# Reading a nanobody interface on an acyl carrier protein

The target is an acyl carrier protein from Actinomycetes, and the binder is a 123-residue nanobody.

Target sequence: MPVVPAALDAATVDTAVKRLVIAESRLSVPVERVADDELLDGPLLTVSSFGLVGMLMSLEDELGTELPDDIFLGRPLKTVADLVEAVLGASTVVTDPR

Starting design: QVQLVESGGGLVQAGGSLRLSCAASGRTFSEYGFGWFRQAPGKERESVAAIGRRSRMTHYADSVKGRFTISRDNSKNTVYLQMNSLKPEDTAVYYCAALSGGPGGHADDYQYWGQGTQVTVSS

Predicted starting complex, target first:
């Protein structure tokens, strides 16, 4: 039974990623403070490589699906938008498995 | 509710290898991610390697990448750290830690910790 229709519009993924990078950076700011081009490791956010692995597991739990082991292979990973696009590109939202 | 016991530490010459084991007790091993941490005297504890619930989701500190391999065997409720090409700077107490839905980005995220096993690398 697919869970696809409830899940993964871009806004939902954007908000989830922003919430998680805020938590990983140990900040207490609203998600609106985080621009799409905000660096994952920069003036505002401090997301370690170890934290990224943990965030993927949290996203899998939220999304009710598995993300690929190699989700970041061959992708730029500097900004919040990069992470959101990696998740959206890997998502099985409304997929018909091919 | 989860107990972790490390083993396999010891004294080894530079260039040598050791395999650490972390035996976990508890009924939900497969729901945990794991991390290996180390702490040398006078230094802060640092992340060494992490593994998610799936055994291929792994990550390593730059200082150990290519030399250390983390793995898990869910049938034995055990996490391993294979350490090759050991250097004197790898000398530390090594700790295994578990986090439901983990791994985490910070040591403070982890729910359960082992007592640690000493690794000493002589030159």
């Amino acid at each position: 039974m697919p869970v696809v229709p409830a899940a993964l519009d871009a806004a939902t993924v954007d908000t989830a990623v922003k919430r998680l990078v805020i938590a990983e950076s140990r900040l207490s700011v609203p998600v609106e403070r985080v621009a799409d081009d905000e660096l994952l490791d920069g003036p505002l956010l401090t997301v370690s490589s170890f934290g990224l692995v943990g965030m993927l597991m949290s996203l899998e739990d939220e999304l009710g699906t598995e993300l690929p082991d190699d989700i970041f292979l061959g992708r730029p990973l500097k900004t919040v938008a990069d992470l959101v696009e990696a998740v959206l590109g890997a998502s099985t939202v409304v997929t018909d498995p091919r | 509710q989860v107990q972790l016991v490390e083993s396999g530490g010891g004294l080894v010459q530079a260039g040598g290898s050791l395999r650490l084991s972390c035996a976990a007790s508890g009924r939900t091993f497969s729901e945990y991610g794991f991390g290996w941490f180390r702490q040398a005297p006078g230094k802060e504890r640092e992340s060494v390697a992490a593994i998610g619930r799936r055994s291929r989701m792994t990550h390593y500190a730059d200082s150990v990448k290519g030399r250390f391999t983390i793995s898990r065997d869910n049938s034995k409720n055990t996490v391993y750290l294979q350490m090759n090409s050991l250097k004197p700077e790898d000398t530390a107490v090594y700790y295994c830690a578990a986090l439901s839905g983990g791994p985490g980005g910070h040591a403070d995220d982890y729910q359960y910790w082992g007592q640690g096993t000493q690794v000493t690398v002589s030159s």

All structures and binding effects here are computed, not measured in a laboratory. Numbering runs sequentially along each chain rather than by an antibody scheme. Target residues are labelled as such; all others belong to the binder.

The starting design sits across a largely helical face. Framework residues S47 and A50 of CDR2 flank target F50, which A61 and H59 also contact. In CDR2, M57 rests on target V53, L56 and M57, while R53, R54 and R56 pair with acidic side chains. CDR3 reaches target E24 and R26.

Each mutant is compared with the parent, the best design so far, and its mutations carry forward only if it becomes the new parent.

## CDR3 and the CDR2 arginines

Problem: What does G105->K do in CDR3?

Solution: Predicted affinity decreases sharply. G105 lies lightly against target E24, S48, F50 and G51, and with lysine the model cannot place the binder confidently. Although lysine could complement the glutamate, there is probably too little room.

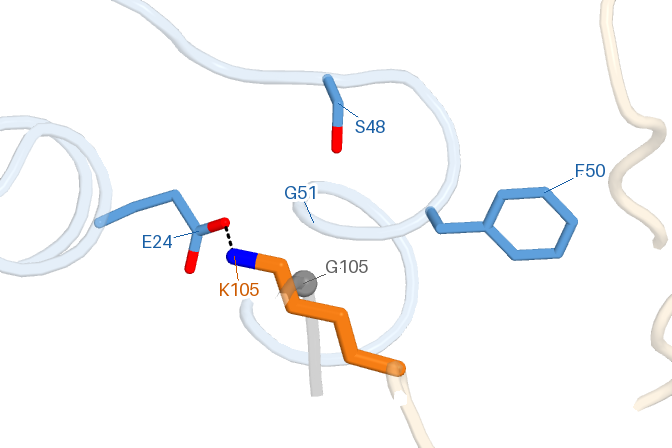
G105->K beside target E24, S48, F50 and G51, with the old side chain gray, the new one orange and target residues blue. Here and below, any dashes link polar atoms that lie close in one sampled model; the text counts only contacts that most of the models share.

Problem: Can CDR3 take G102->R + G104->W?

Solution: Predicted binding is reduced. The glycines only graze target M57 and F50, respectively, and the mutant has no reliable pose. Added bulk or lost flexibility could be responsible, at either position.

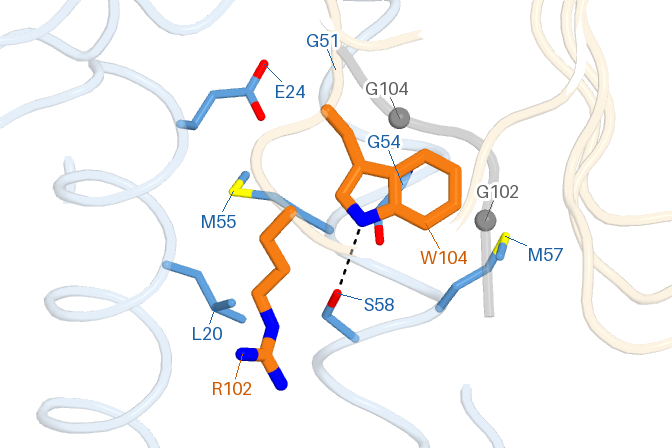
G102->R + G104->W near target E24, G54, M57 and S58.

Problem: How does H106->Y, further along CDR3, compare?

Solution: Predicted binding is essentially unchanged. Both rings lie against target R26, but the hydrogen bond moves from the backbone of target E24 to that of target T46. G105 gains a backbone hydrogen bond to target S48, and D108 a salt bridge to target R26, without net benefit.

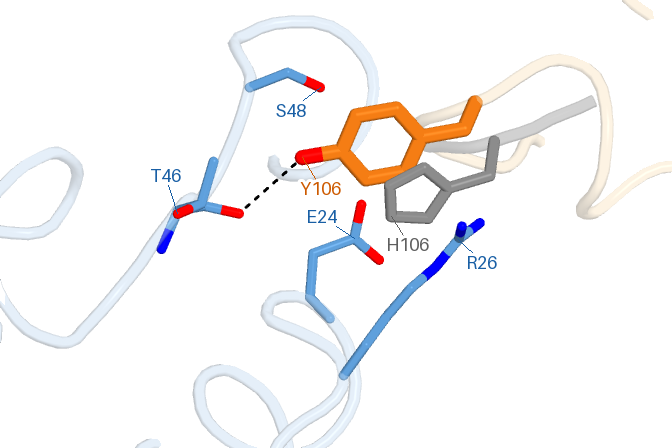
H106->Y with target E24, R26, T46 and S48.

Problem: What follows from R54->S + G102->L, in CDR2 and CDR3?

Solution: The predicted effect is strongly negative, and no dependable pose emerges. R54 forms salt bridges with target E60, E66 and D69 and a hydrogen bond to the backbone of target L67. Short, neutral serine could hardly replace these, though leucine at 102 may share the blame.

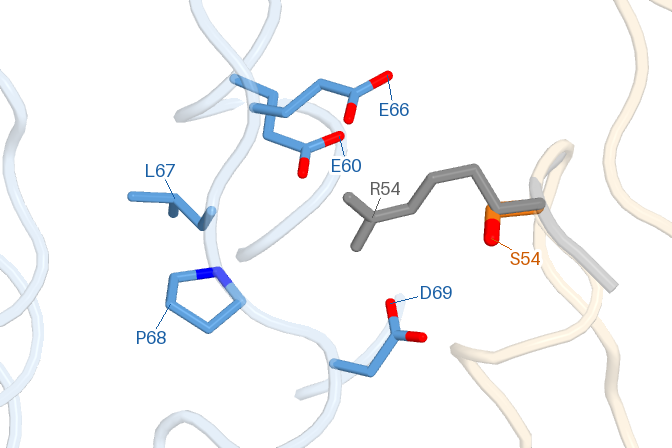
R54->S, laid onto the parent's pose, with target E60, E66, L67 and D69.

Problem: How does CDR3 respond to G105->T?

Solution: Predicted affinity decreases greatly, leaving the binding mode uncertain. Threonine is much shorter than lysine, so this spot beside target S48 and G51 seems to need glycine's tiny size or backbone freedom.

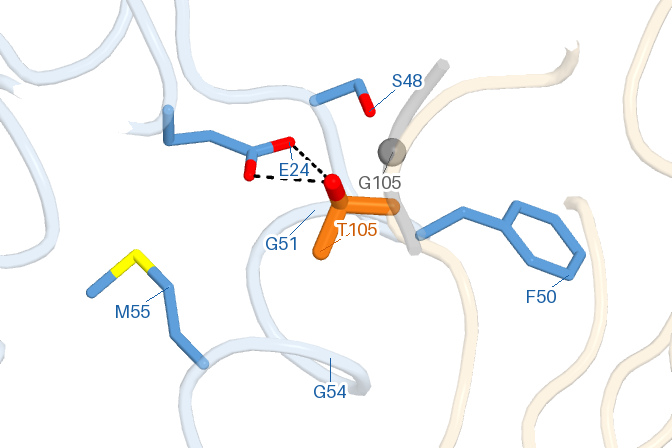
G105->T among target E24, S48, F50 and G51.

Problem: And G104->S, one residue earlier?

Solution: Predicted binding is improved, and this mutant becomes the parent. Glycine brushes target F50; serine also brushes target E24 and G51. Elsewhere, M57 now meets target D69, and H106 packs against target E24. Serine's own contacts are faint, so it may help by settling the loop.

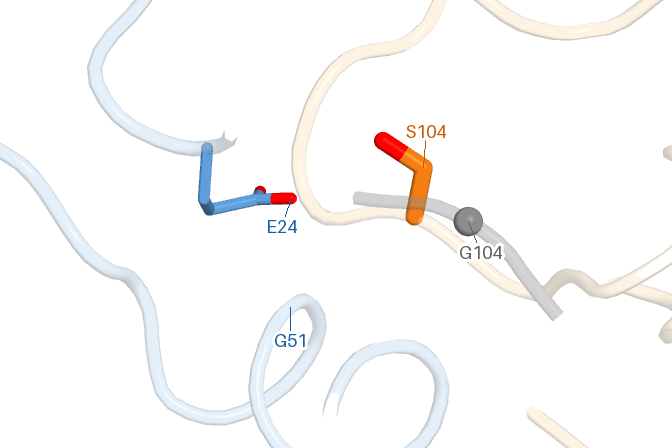
G104->S next to target E24 and G51.

Problem: What comes of R56->G + S100->T, in CDR2 and CDR3?

Solution: Predicted binding is greatly reduced. In the parent, R56 leans on target D69, while S100 has no consistent partner. The mutant cannot be docked with confidence, and the two mutations' contributions cannot be separated.

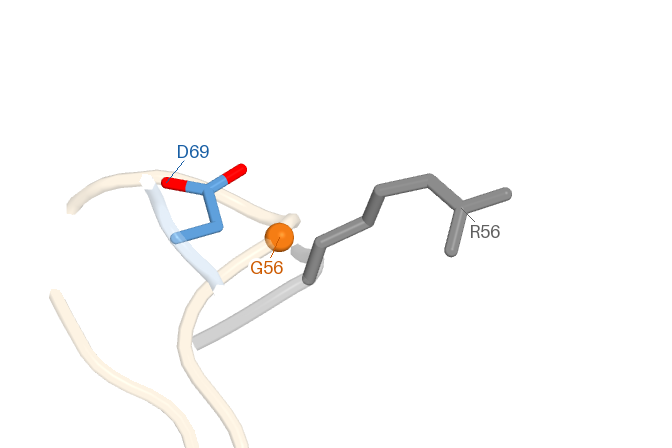
R56->G beside target D69.

## Around the target's V53 and M57

Problem: What happens in CDR1 with G33->L?

Solution: Predicted affinity increases, giving a new parent. Glycine makes no lasting contact, whereas leucine packs against target V53 and M57, plausibly covering exposed nonpolar surface. P103 shifts from target V53 to target A23 and E24, and the S104 backbone hydrogen-bonds to target E24. These gains apparently outweigh losing the R53 salt bridge to target E60 and the contact between binder M57 and target M57.

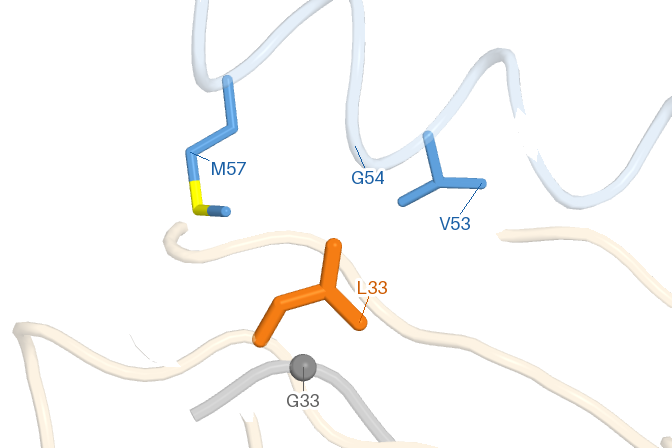
G33->L facing target V53, G54 and M57.

Problem: How does G52->R fare in CDR2?

Solution: The predicted effect is negative. Glycine scarcely touches target V53. Arginine packs there, forms salt bridges with target E60 and D69, and hydrogen-bonds to the backbone of target L67. These attractive contacts do not explain the decline; perhaps adding a side chain strains the loop.

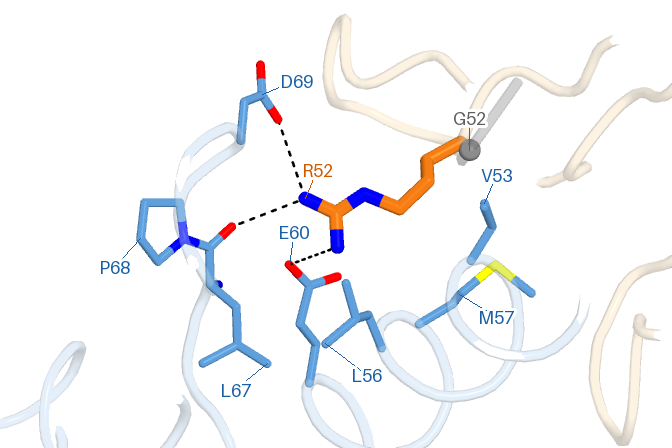
G52->R with target V53, E60, L67 and D69.

Problem: What about R53->I + G105->S, spanning CDR2 and CDR3?

Solution: Predicted affinity decreases steeply, with no trustworthy pose. In the parent, R53 lies on target M57 and pairs with target D61, while the G105 backbone hydrogen-bonds to target E24 and S48. Isoleucine cannot make the salt bridge, and serine alters an already sensitive position, so either could matter.

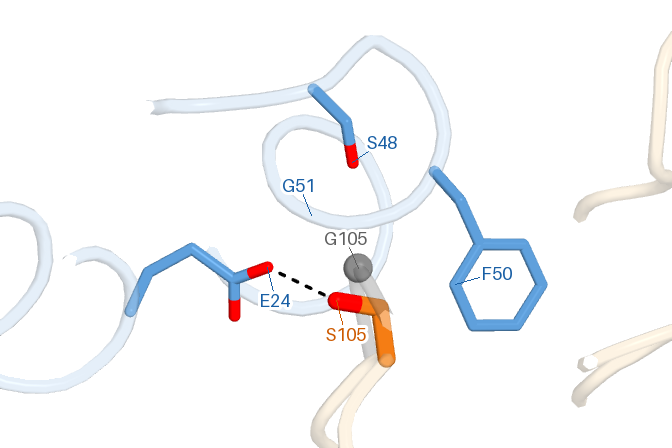
G105->S beside target E24, S48, F50 and G51.

Problem: Does M57->F + G101->S, in CDR2 and CDR3, make a difference?

Solution: Predicted binding is about unchanged. Phenylalanine keeps methionine's contacts with target V53, L56 and D69, trading target L52 for target F72. Serine, like glycine, only skims target M57. One large hydrophobic side chain seems able to stand in for the other.

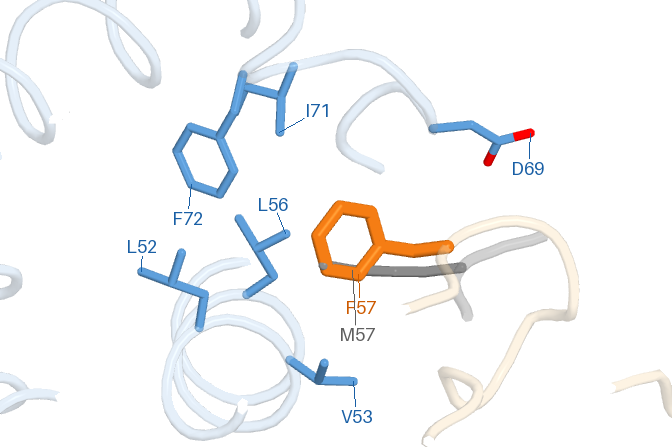
M57->F among target L52, V53, L56, D69 and F72.

## The E24 and R26 side of the target

Problem: What does S104->Y do in CDR3?

Solution: Predicted binding is reduced by a wide margin. In this parent, S104 hydrogen-bonds to target E24 and to the backbone of target F50 and G54. Tyrosine replaces those bonds with packing against target A23 and E24, residues that P103 no longer contacts, and H106 leaves target R26. The ring probably displaces the loop.

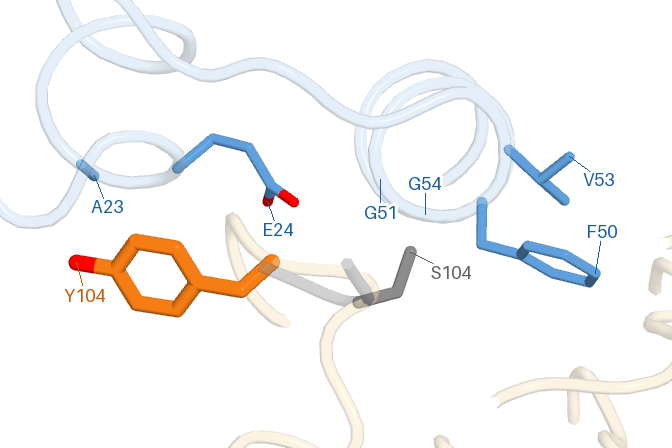
S104->Y with target A23, E24, F50 and G54.

Problem: How does lengthening a CDR3 acid, D109->E, turn out?

Solution: The predicted effect is roughly neutral. Both acids form a salt bridge with target R26. Glutamate also packs against it and no longer sits near the like charge of target E24, which H106 now engages. Either length appears adequate.

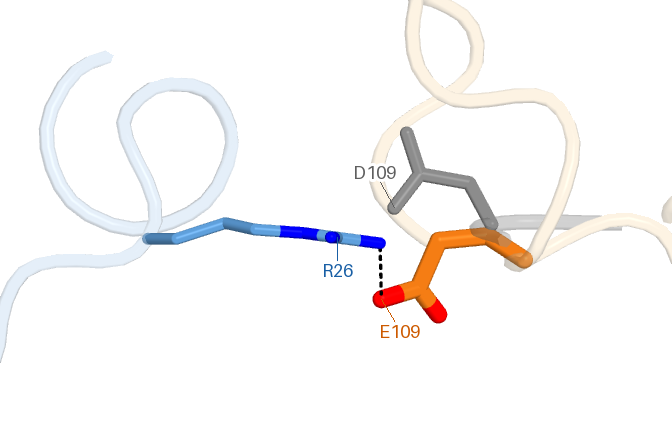
D109->E opposite target R26.

## Loop backbones and the hydrophobic patch

Problem: What is the effect of I51->P in CDR2?

Solution: Predicted affinity decreases markedly. Both residues make only glancing contact with target V53. However, H59 switches its hydrogen bond from the side chain of target S49 to its backbone, and A61 loses target F50. Proline may distort the strand supporting CDR2.

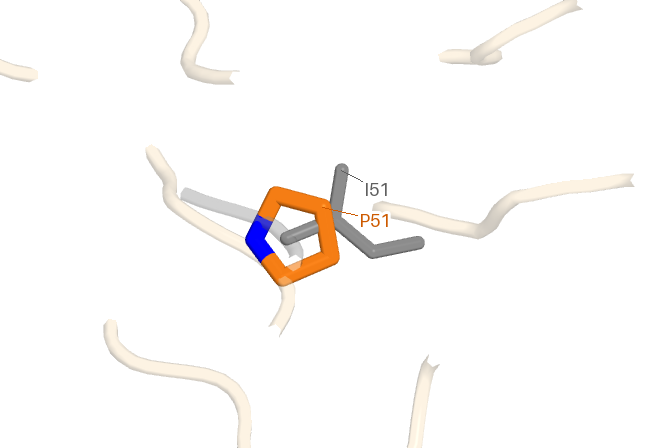
I51->P, with no target residue close enough to be drawn.

Problem: And the same residue in CDR3, G105->P?

Solution: The predicted effect is severely negative, and the pose is unresolved. G105 hydrogen-bonds through its backbone to target E24 and S48. Proline has no amide hydrogen to donate and, like the other replacements, sacrifices glycine's compactness and flexibility.

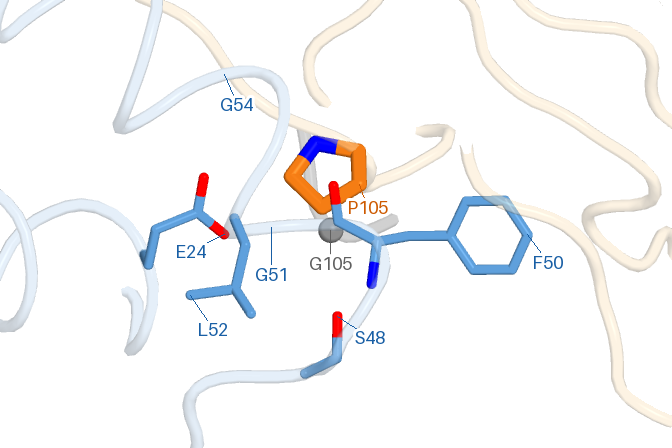
G105->P, laid onto the parent's pose, near target E24, S48, F50 and G51.

Problem: How does CDR2 handle G52->D + M57->L?

Solution: Predicted binding is reduced. Aspartate, like glycine, hardly contacts target V53. Leucine retains target V53 and L56 but gives up target L52 and D69. Shorter reach at 57 or a side chain at 52 could account for this, and the added acid may be unwelcome on so acidic a target.

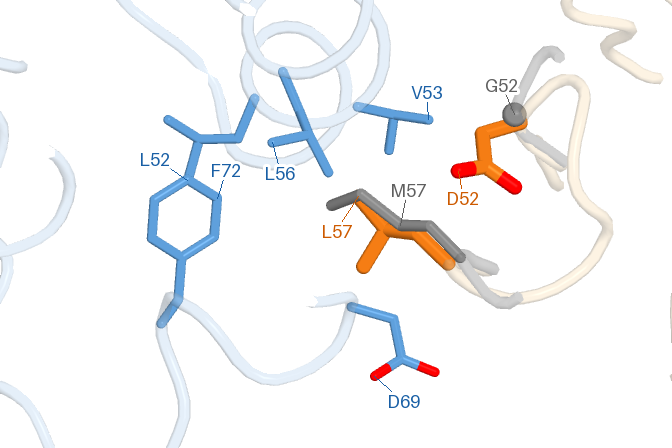
G52->D + M57->L near target L52, V53, L56 and D69.

Problem: What results from R56->G + G101->S, in CDR2 and CDR3?

Solution: Predicted affinity increases, and the mutant takes over as parent. Position 56 goes from packing on target D69 to merely grazing it, and 101 loses its faint contact with target M57. Meanwhile R53 regains its salt bridge to target E60, and R54 packs on target D69 and hydrogen-bonds to the backbone of target L67. Removing one arginine may give its neighbours room, but neither mutation is tested alone. The earlier loss with R56->G may therefore reflect S100->T or the different parent.

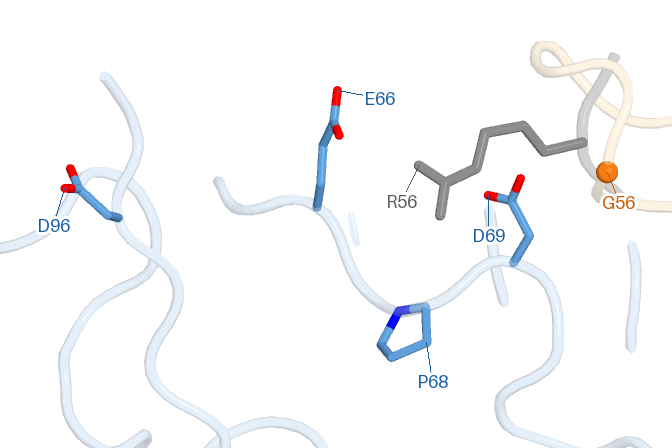
R56->G near target E66, P68 and D69.

Problem: What does L33->D do in CDR1?

Solution: Predicted binding is drastically reduced, and the model finds no convincing placement. Leucine covers target V53 and M57. Aspartate is similar in size but would likely bury an unpaired charge against these nonpolar side chains.

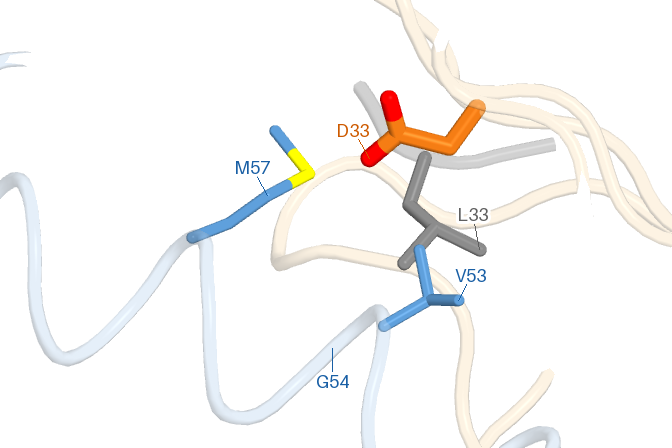
L33->D facing target V53, G54 and M57.

Problem: How does G105->T behave in the current parent?

Solution: The predicted effect is again strongly negative, although a pose is found. Threonine hydrogen-bonds to target E24 but only packs against target S48, losing glycine's backbone bond there. Further away, R54 loses its salt bridge to target E66, H59 its hydrogen bond to target S49, and A61 its contact with target F50. Accommodating threonine seems to shift the whole binder.

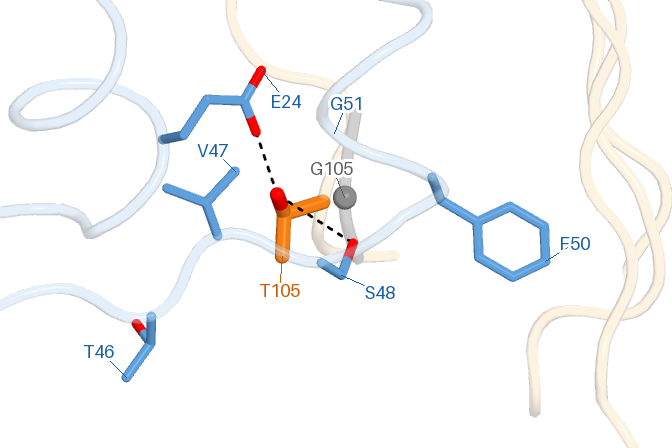
G105->T among target E24, T46, S48 and F50.

## What this target wants

The best design carries G33->L + R56->G + G101->S + G104->S. Its predicted binding is greatly improved over the start, and its modelled interface is confident.

Final design: QVQLVESGGGLVQAGGSLRLSCAASGRTFSEYLFGWFRQAPGKERESVAAIGRRSGMTHYADSVKGRFTISRDNSKNTVYLQMNSLKPEDTAVYYCAALSSGPSGHADDYQYWGQGTQVTVSS

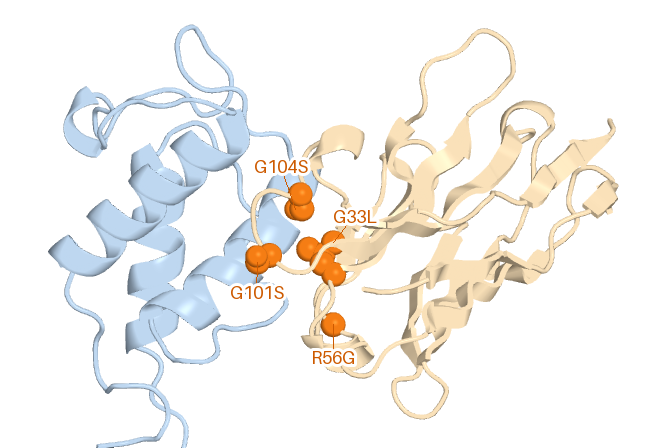
The whole final complex, with the target pale blue, the binder pale orange and side chains that differ from the start as orange spheres.

The predictions favor hydrophobic cover for target V53, L56 and M57, supplied by leucine at 33 and methionine, or perhaps phenylalanine, at 57. Target F50 stays surrounded by S47, A50, H59 and A61.

The acidic patch of target E60, D61, E66 and D69 appears best served by R53 and R54, although each is replaced only alongside another mutation. More positive charge is not automatically useful: glycine is preferred at 52, and the best design does without R56.

Beside target E24, S48 and G54, the predictions favor a close-fitting CDR3, with small, polar serine at 104 and glycine at 105. Near target R26 there is more latitude: histidine or tyrosine at 106, and either acid at 109.

The changes to avoid, according to the predictions, are any side chain at 105, a large aromatic at 104, aspartate at 33 and proline at 51.